A helical leucine, approached by two binder helices at once, lies at the heart of this site on the NTP pyrophosphohydrolase MazG-like domain-containing protein. Other nonpolar residues surround it, and farther along the target come a pair of glutamates and a loop bearing basic side chains. All structures here, and all judgments of whether a replacement strengthens, weakens or preserves binding, are computed rather than measured.

Target sequence: MDDTRGTTRNSPQKSAWNSSGDSPWPTVAALHAWLTEESPVPPEQQTLLRMLKLSEEVGEVAQAVIGATGQNPRKGVSHSWQDVQSELCDVIVTAMVALTALTADAGDVFDTHLAKVAERSLGPGRRRPSEA

Starting binder, a 76-residue miniprotein: SSKEEVKEIEEEHDRAFRKLRDKVTEYLDEGKLNSSEDIQQVFKIAQKINEQTLRKLLYGEDDVSLEDLVDLLKIV

A model of the two together, with the target as the first chain:
Amino acid sequence: MDDTRGTTRNSPQKSAWNSSGDSPWPTVAALHAWLTEESPVPPEQQTLLRMLKLSEEVGEVAQAVIGATGQNPRKGVSHSWQDVQSELCDVIVTAMVALTALTADAGDVFDTHLAKVAERSLGPGRRRPSEA
Amino acid sequence: SSKEEVKEIEEEHDRAFRKLRDKVTEYLDEGKLNSSEDIQQVFKIAQKINEQTLRKLLYGEDDVSLEDLVDLLKIV
Repeated sequence: MDDTRGTTRNSPQKSAWNSSGDSPWPTVAALHAWLTEESPVPPEQQTLLRMLKLSEEVGEVAQAVIGATGQNPRKGVSHSWQDVQSELCDVIVTAMVALTALTADAGDVFDTHLAKVAERSLGPGRRRPSEA
Repeated sequence: SSKEEVKEIEEEHDRAFRKLRDKVTEYLDEGKLNSSEDIQQVFKIAQKINEQTLRKLLYGEDDVSLEDLVDLLKIV
């Protein structure tokens, strides 16, 4: 039997990610390829730069939250909650790109990890460590 | 205006991280950043940029240039 038939490659595990379309992972892989071609360093050394970019994006989320909540009254509300959503999306995309740089199976790796997190937190066993 | 002040701080943050990425790219191209201590320096500077950016936004602190933090790197 030839294992290259396409009908065996589609696991239904991924349907929860794109109720309105296809998996995001092919688009993320294309972004990763483009970023790799734009960099002057070899691909295997680019992981540090991707983690640095992730650090930058996390800082931008915090800026947007401060701006949306108006936590400094003298500066007021400078951001919308839509801006916060956009910054969170940037973090997600950057992390997904970093994962595709580490494995050809990024979608399966992520889905498996998400299932583990869901089982720990949403499973039928009740175990709230601090009930209050 | 307050929105312009926030935007100026955001732009400074972007420039500082661009400078940091450019430095890291240069070091990697030179075959540097091979020790955990050097890699830790890079991430400590990234954290300082983020922390100081938040202090500028939250408390109005303006005594540190975010780009100058990148010059604290001591990579050989």

Each mutant is made from, and compared with, the parent sequence, meaning the best design up to that point.

The first mutant combines E10K and R21Y in binder helix 1. E10 hydrogen-bonds to target H79, while R21 rests on the central leucine, target L52, and pairs with target E56 close to the like charge of target K53. Predicted affinity stays about the same, and the parent sequence is retained. K10 only grazes target E60 and Q63, and Y21 lies against target L49 and hydrogen-bonds to target R50. The new interactions may offset those given up.

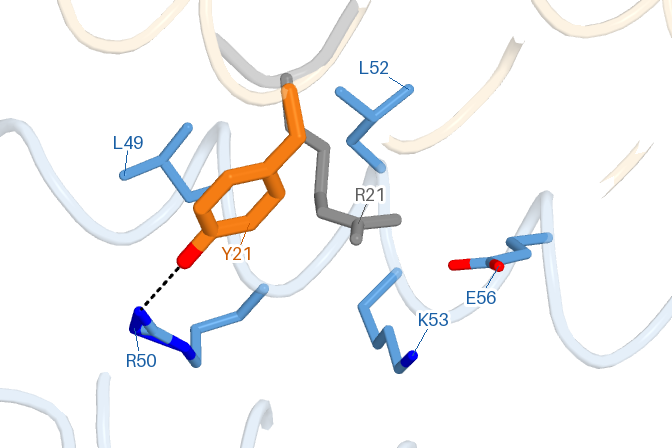
R21Y beside target L49, R50, L52, K53 and E56, with the old side chain in gray, the new one in orange and target residues in blue. Here and below, any dashes link polar atoms that lie close in one sampled model; some don't hold up in repeat predictions, and the text doesn't count them.

D14K alters a helix 1 aspartate close to target E56 and E60, and the accompanying K44E alters a helix 2 lysine with no stable target contact. The predicted consequence for complex formation is a gain, and both replacements enter the parent sequence. K14 forms a salt bridge with target E60, binder H13 and V24 add contacts with target E56 and L52, respectively, and E44 remains unengaged. Relief of charge repulsion is the likely reason, although neither replacement is tested alone.

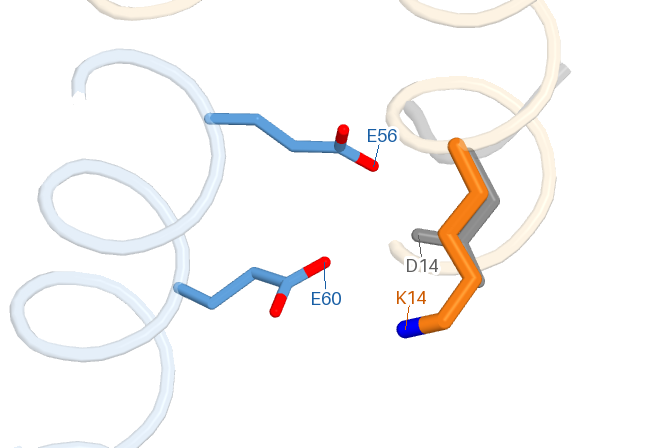
D14K with target E56 and E60.

F43R replaces a helix 2 phenylalanine that sits against target L48, M51 and L52. Introduced into the binder, it gives a modelled affinity that is severely compromised, and it is discarded. The mutant cannot be placed reliably on the target, so its contacts are unknown. Presumably this nonpolar patch cannot compensate for burying a charge in place of an aromatic ring.

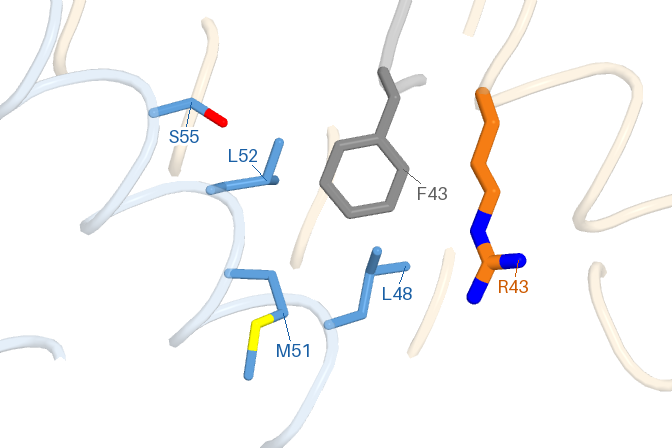
F43R superimposed on the parent pose, with target L48, M51, L52 and S55.

L57F and L58F enlarge adjacent helix 2 leucines, which contact target Q63 and I66, respectively, and make backbone hydrogen bonds to target N72. The computed verdict is a loss, and the leucines stay. Both backbone bonds survive, but F57 now covers target Q63 and I66, F58 shifts to target Q71, and binder V24 leaves target L52. The added bulk may disturb the seating of the binder, though neither ring can be blamed individually.

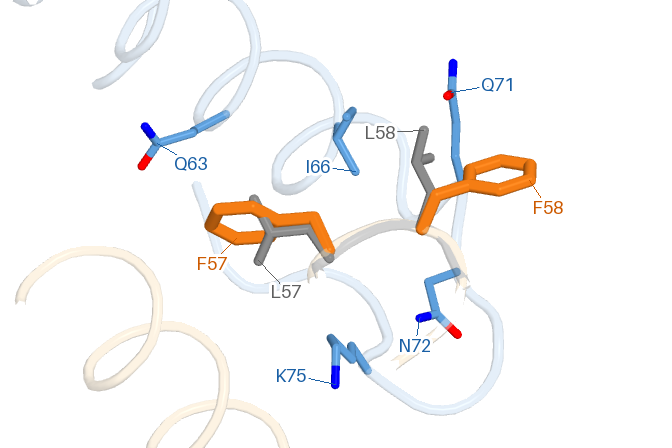
L57F and L58F with target Q63, I66, Q71, N72 and K75.

S2G and D29L lie at opposite ends of helix 1. S2 hydrogen-bonds to the backbone of target R74 and touches target K75, whereas D29 only brushes target P40. Predicted affinity goes up, and this mutant becomes the parent sequence. G2 keeps little contact, but L29 settles on target P40 and V41. Elsewhere, binder V42 gains target L48 and binder F43 loses target L52. The nonpolar contact at L29 plausibly outweighs the lost hydrogen bond, but the two effects are not separated.

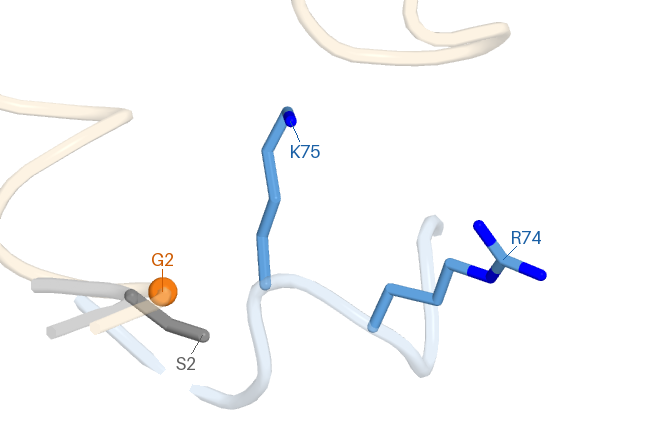
S2G with target R74 and K75.

E10Q removes the charge from the helix 1 glutamate that hydrogen-bonds to target H79. Essentially no difference in complex formation is predicted, and E10 is kept. Q10 makes the same bond, which suggests that a neutral polar group suffices here.

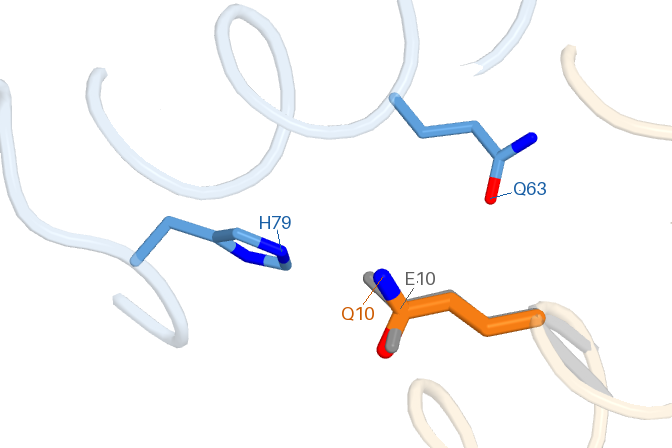
E10Q with target Q63 and H79.

G60D adds a side chain in the loop after helix 2, where glycine makes only glancing contact with target N72. The expected affinity is improved, and the replacement is carried forward. D60 hydrogen-bonds to target N72 and forms salt bridges with target R74 and K75, while binder K56 gains a backbone hydrogen bond to target K75. The carboxylate appears to complement the basic target loop in both charge and position.

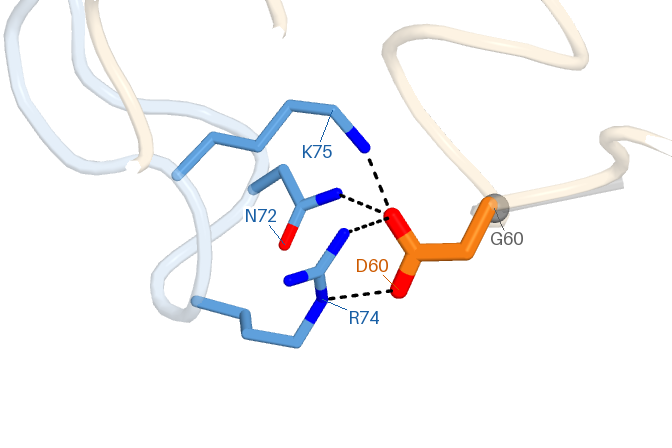
G60D with target N72, R74 and K75.

The next mutant pairs K48E, at a helix 2 position without lasting target contact, with D60G, which removes the aspartate engaging target N72, R74 and K75. The modelled verdict is a loss, and the parent sequence stands. E48 finds no partner, G60 merely skims the target loop, and the backbone bond from binder K56 disappears. Because the opposite replacement, G60D, helps on its own, the missing aspartate is the probable cause.

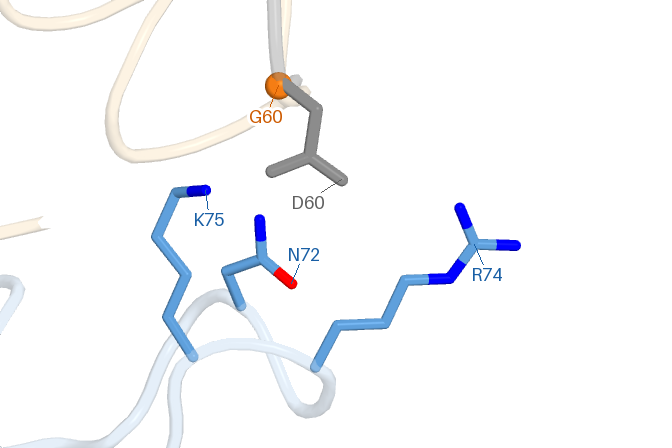
D60G with target N72, R74 and K75.

L28F changes a helix 1 leucine that now contacts target V41, and its companion K56R changes the helix 2 lysine with a backbone bond to target K75. Predicted affinity is about level, and neither is adopted. F28 reaches target V41, Q45 and L48, but binder V24 loses target L52 and binder T25 loses target V41, so packing seems mainly to be redistributed. R56 keeps the backbone bond, which need not depend on the side chain.

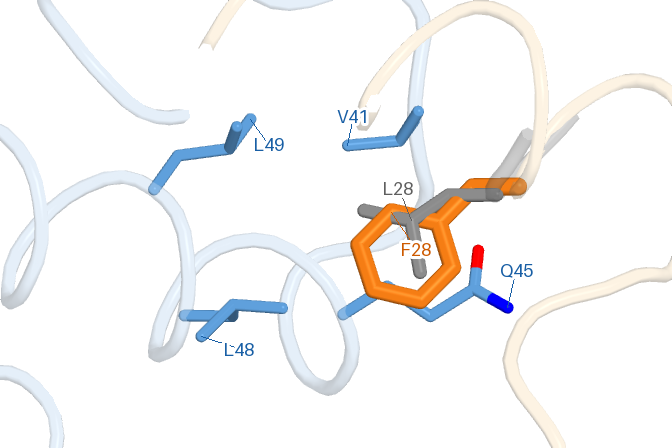
L28F with target V41, Q45, L48 and L49.

F17L shrinks a helix 1 residue whose ring lies across target S55 and E56. The computed effect on complex formation is a loss, so F17 remains. L17 touches only target E56, and binder V24 slips off target L52, although binder L28 gains target L49. Leucine probably covers this stretch of the target helix less fully than a broad, flat ring.

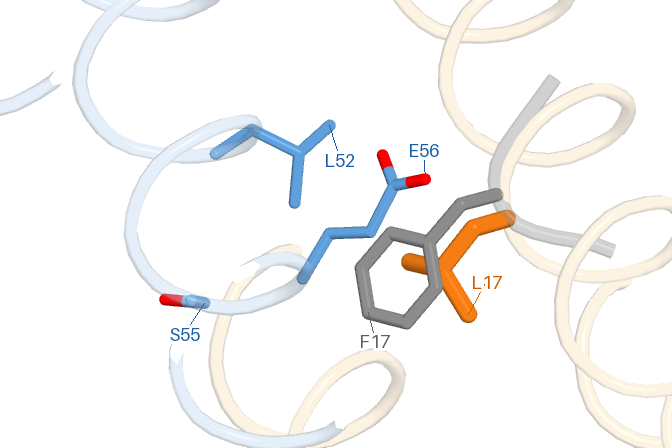
F17L with target L52, S55 and E56.

E5Q neutralizes a helix 1 glutamate that, in the current parent sequence, forms a salt bridge with target R74. The resulting affinity is predicted to be roughly conserved, and E5 stays. Q5 has only a faint contact with target K75. The bridge may be worth little, as is common for ion pairs exposed to water.

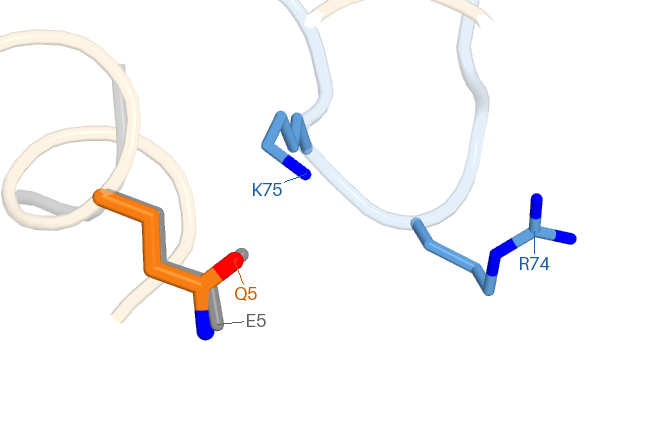
E5Q with target R74 and K75.

I39L and L57V both fall in helix 2. I39 scarcely reaches target L48, and L57 contacts target Q63 while its backbone bonds to target N72. The predicted verdict is neutral, leaving the parent sequence unchanged. L39 remains peripheral, and V57 moves to target I66 with the backbone bond intact. Binder E10 trades its bond to target H79 for proximity to the like charges of target E60 and E87, binder K14 loses its salt bridge, and binder H13 gains target G59. The contacts do not explain why these shifts cost so little.

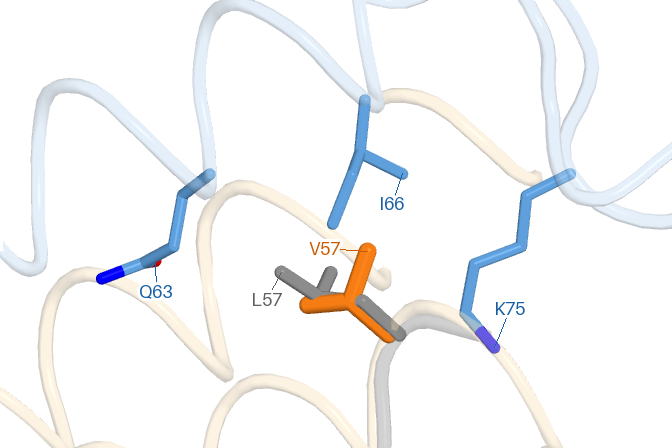
L57V with target Q63, I66 and K75.

L57Q puts a polar side chain in place of the same leucine, next to target Q63. Computed affinity stays about the same, and L57 is retained. Q57 lies along target Q63 and I66, hydrogen-bonds to the backbone of the former and preserves the backbone bond to target N72. The salt bridge of binder K14 is again absent without evident penalty, suggesting that it is dispensable or readily offset.

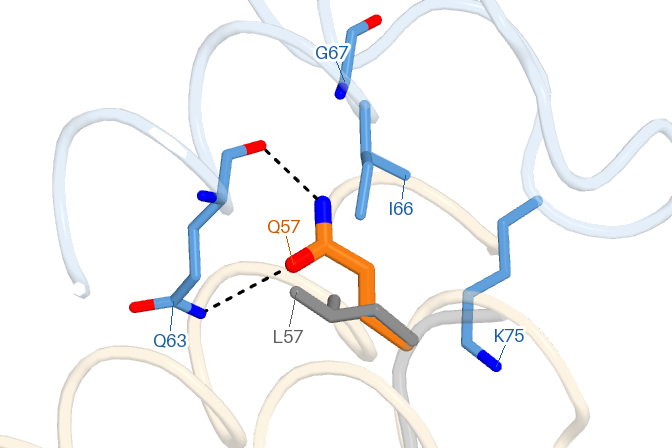
L57Q with target Q63, I66, G67 and K75.

V42M lengthens a helix 2 side chain that touches target L52. Modelled complex formation shows no appreciable difference, and the valine is kept. M42 spans target L48 and L52, while binder V24 loses target L48 and binder K14 loses its bridge to target E60. The longer side chain may simply take over packing that another residue supplied.

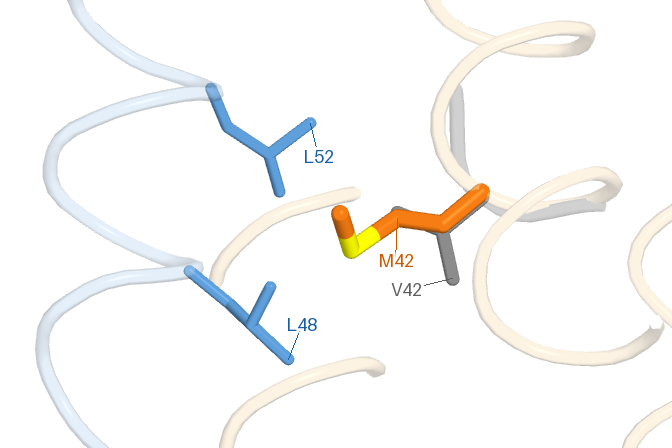
V42M with target L48 and L52.

E37K reverses a helix 2 charge that has no persistent partner on the target. It gives an expected affinity that is essentially conserved, and it is not taken forward. Binder V42 picks up target L48, but K37 itself remains unengaged, consistent with a position outside the interface.

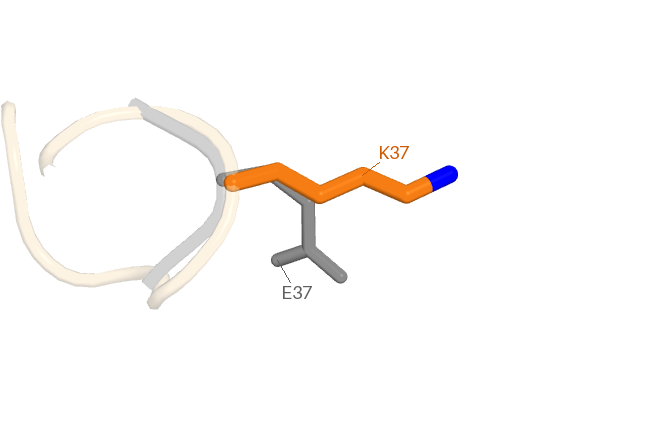
E37K, with no target residue near enough to be drawn.

L54V shortens the helix 2 leucine resting on target A62. The computed verdict is neutral, and the parent sequence holds. V54 contacts target I66 instead, as binder L57 now also does, so one nonpolar contact apparently substitutes for another.

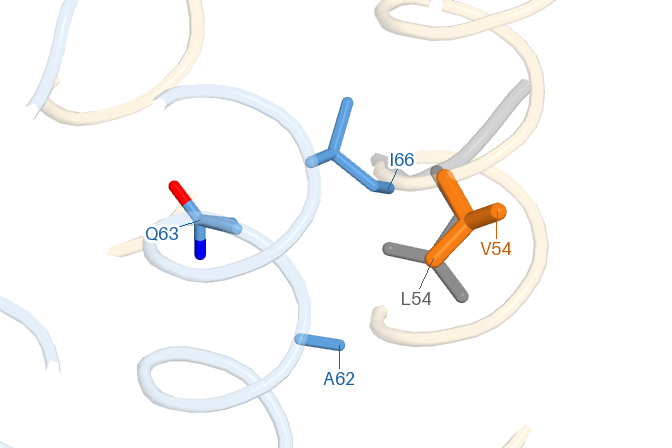
L54V with target A62, Q63 and I66.

L54F enlarges that same leucine beside target A62, together with E61D at a binder loop position lacking stable target contact. Predicted affinity is little changed, and neither replacement is kept. F54 meets target I66, and D61 stays free of the target. Binder position 54 seems to accept nonpolar side chains of quite different sizes.

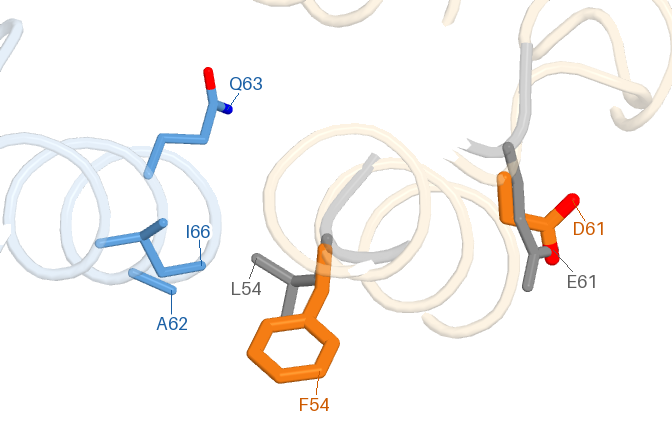
L54F and E61D with target A62, Q63 and I66.

The best design of the series carries S2G, D14K, D29L, K44E and G60D. Its predicted binding is far better than that of the starting binder, and its interface is modelled with confidence.

Its sequence: SGKEEVKEIEEEHKRAFRKLRDKVTEYLLEGKLNSSEDIQQVFEIAQKINEQTLRKLLYDEDDVSLEDLVDLLKIV

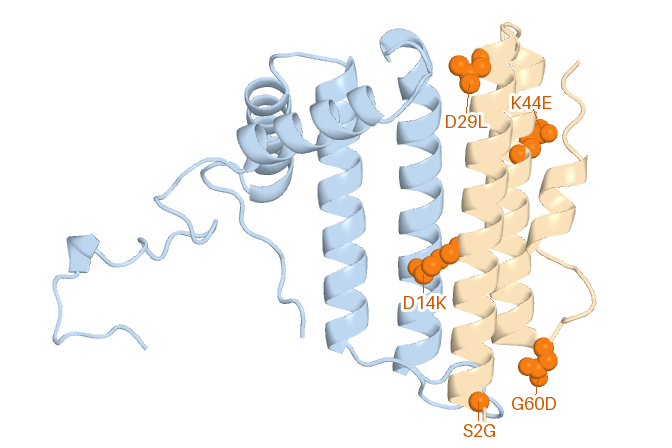
The whole final complex, with the target in pale blue, the binder in pale orange and side chains that differ from the start as orange spheres.

For this target, the predictions favor a nonpolar core with complementary charges alongside it. Binder F43 on target L48 and M51, and binder F17 across target S55 and E56, are best left aromatic, supported by nonpolar residues at binder positions 20, 24 and 42 around target L52. An aspartate at binder position 60, facing target N72, R74 and K75, is the best-supported single gain. A lysine at binder position 14 near the target glutamates and a leucine at binder position 29 against target P40 and V41 are also favored, though each is seen only with a second replacement. Binder positions 5, 10, 42, 54 and 57 each tolerate at least one alternative without predicted benefit. The predictions argue most strongly against arginine at binder position 43, and also against leucine at 17, paired phenylalanines at 57 and 58, glycine at 60 and, probably, an acidic side chain at 14.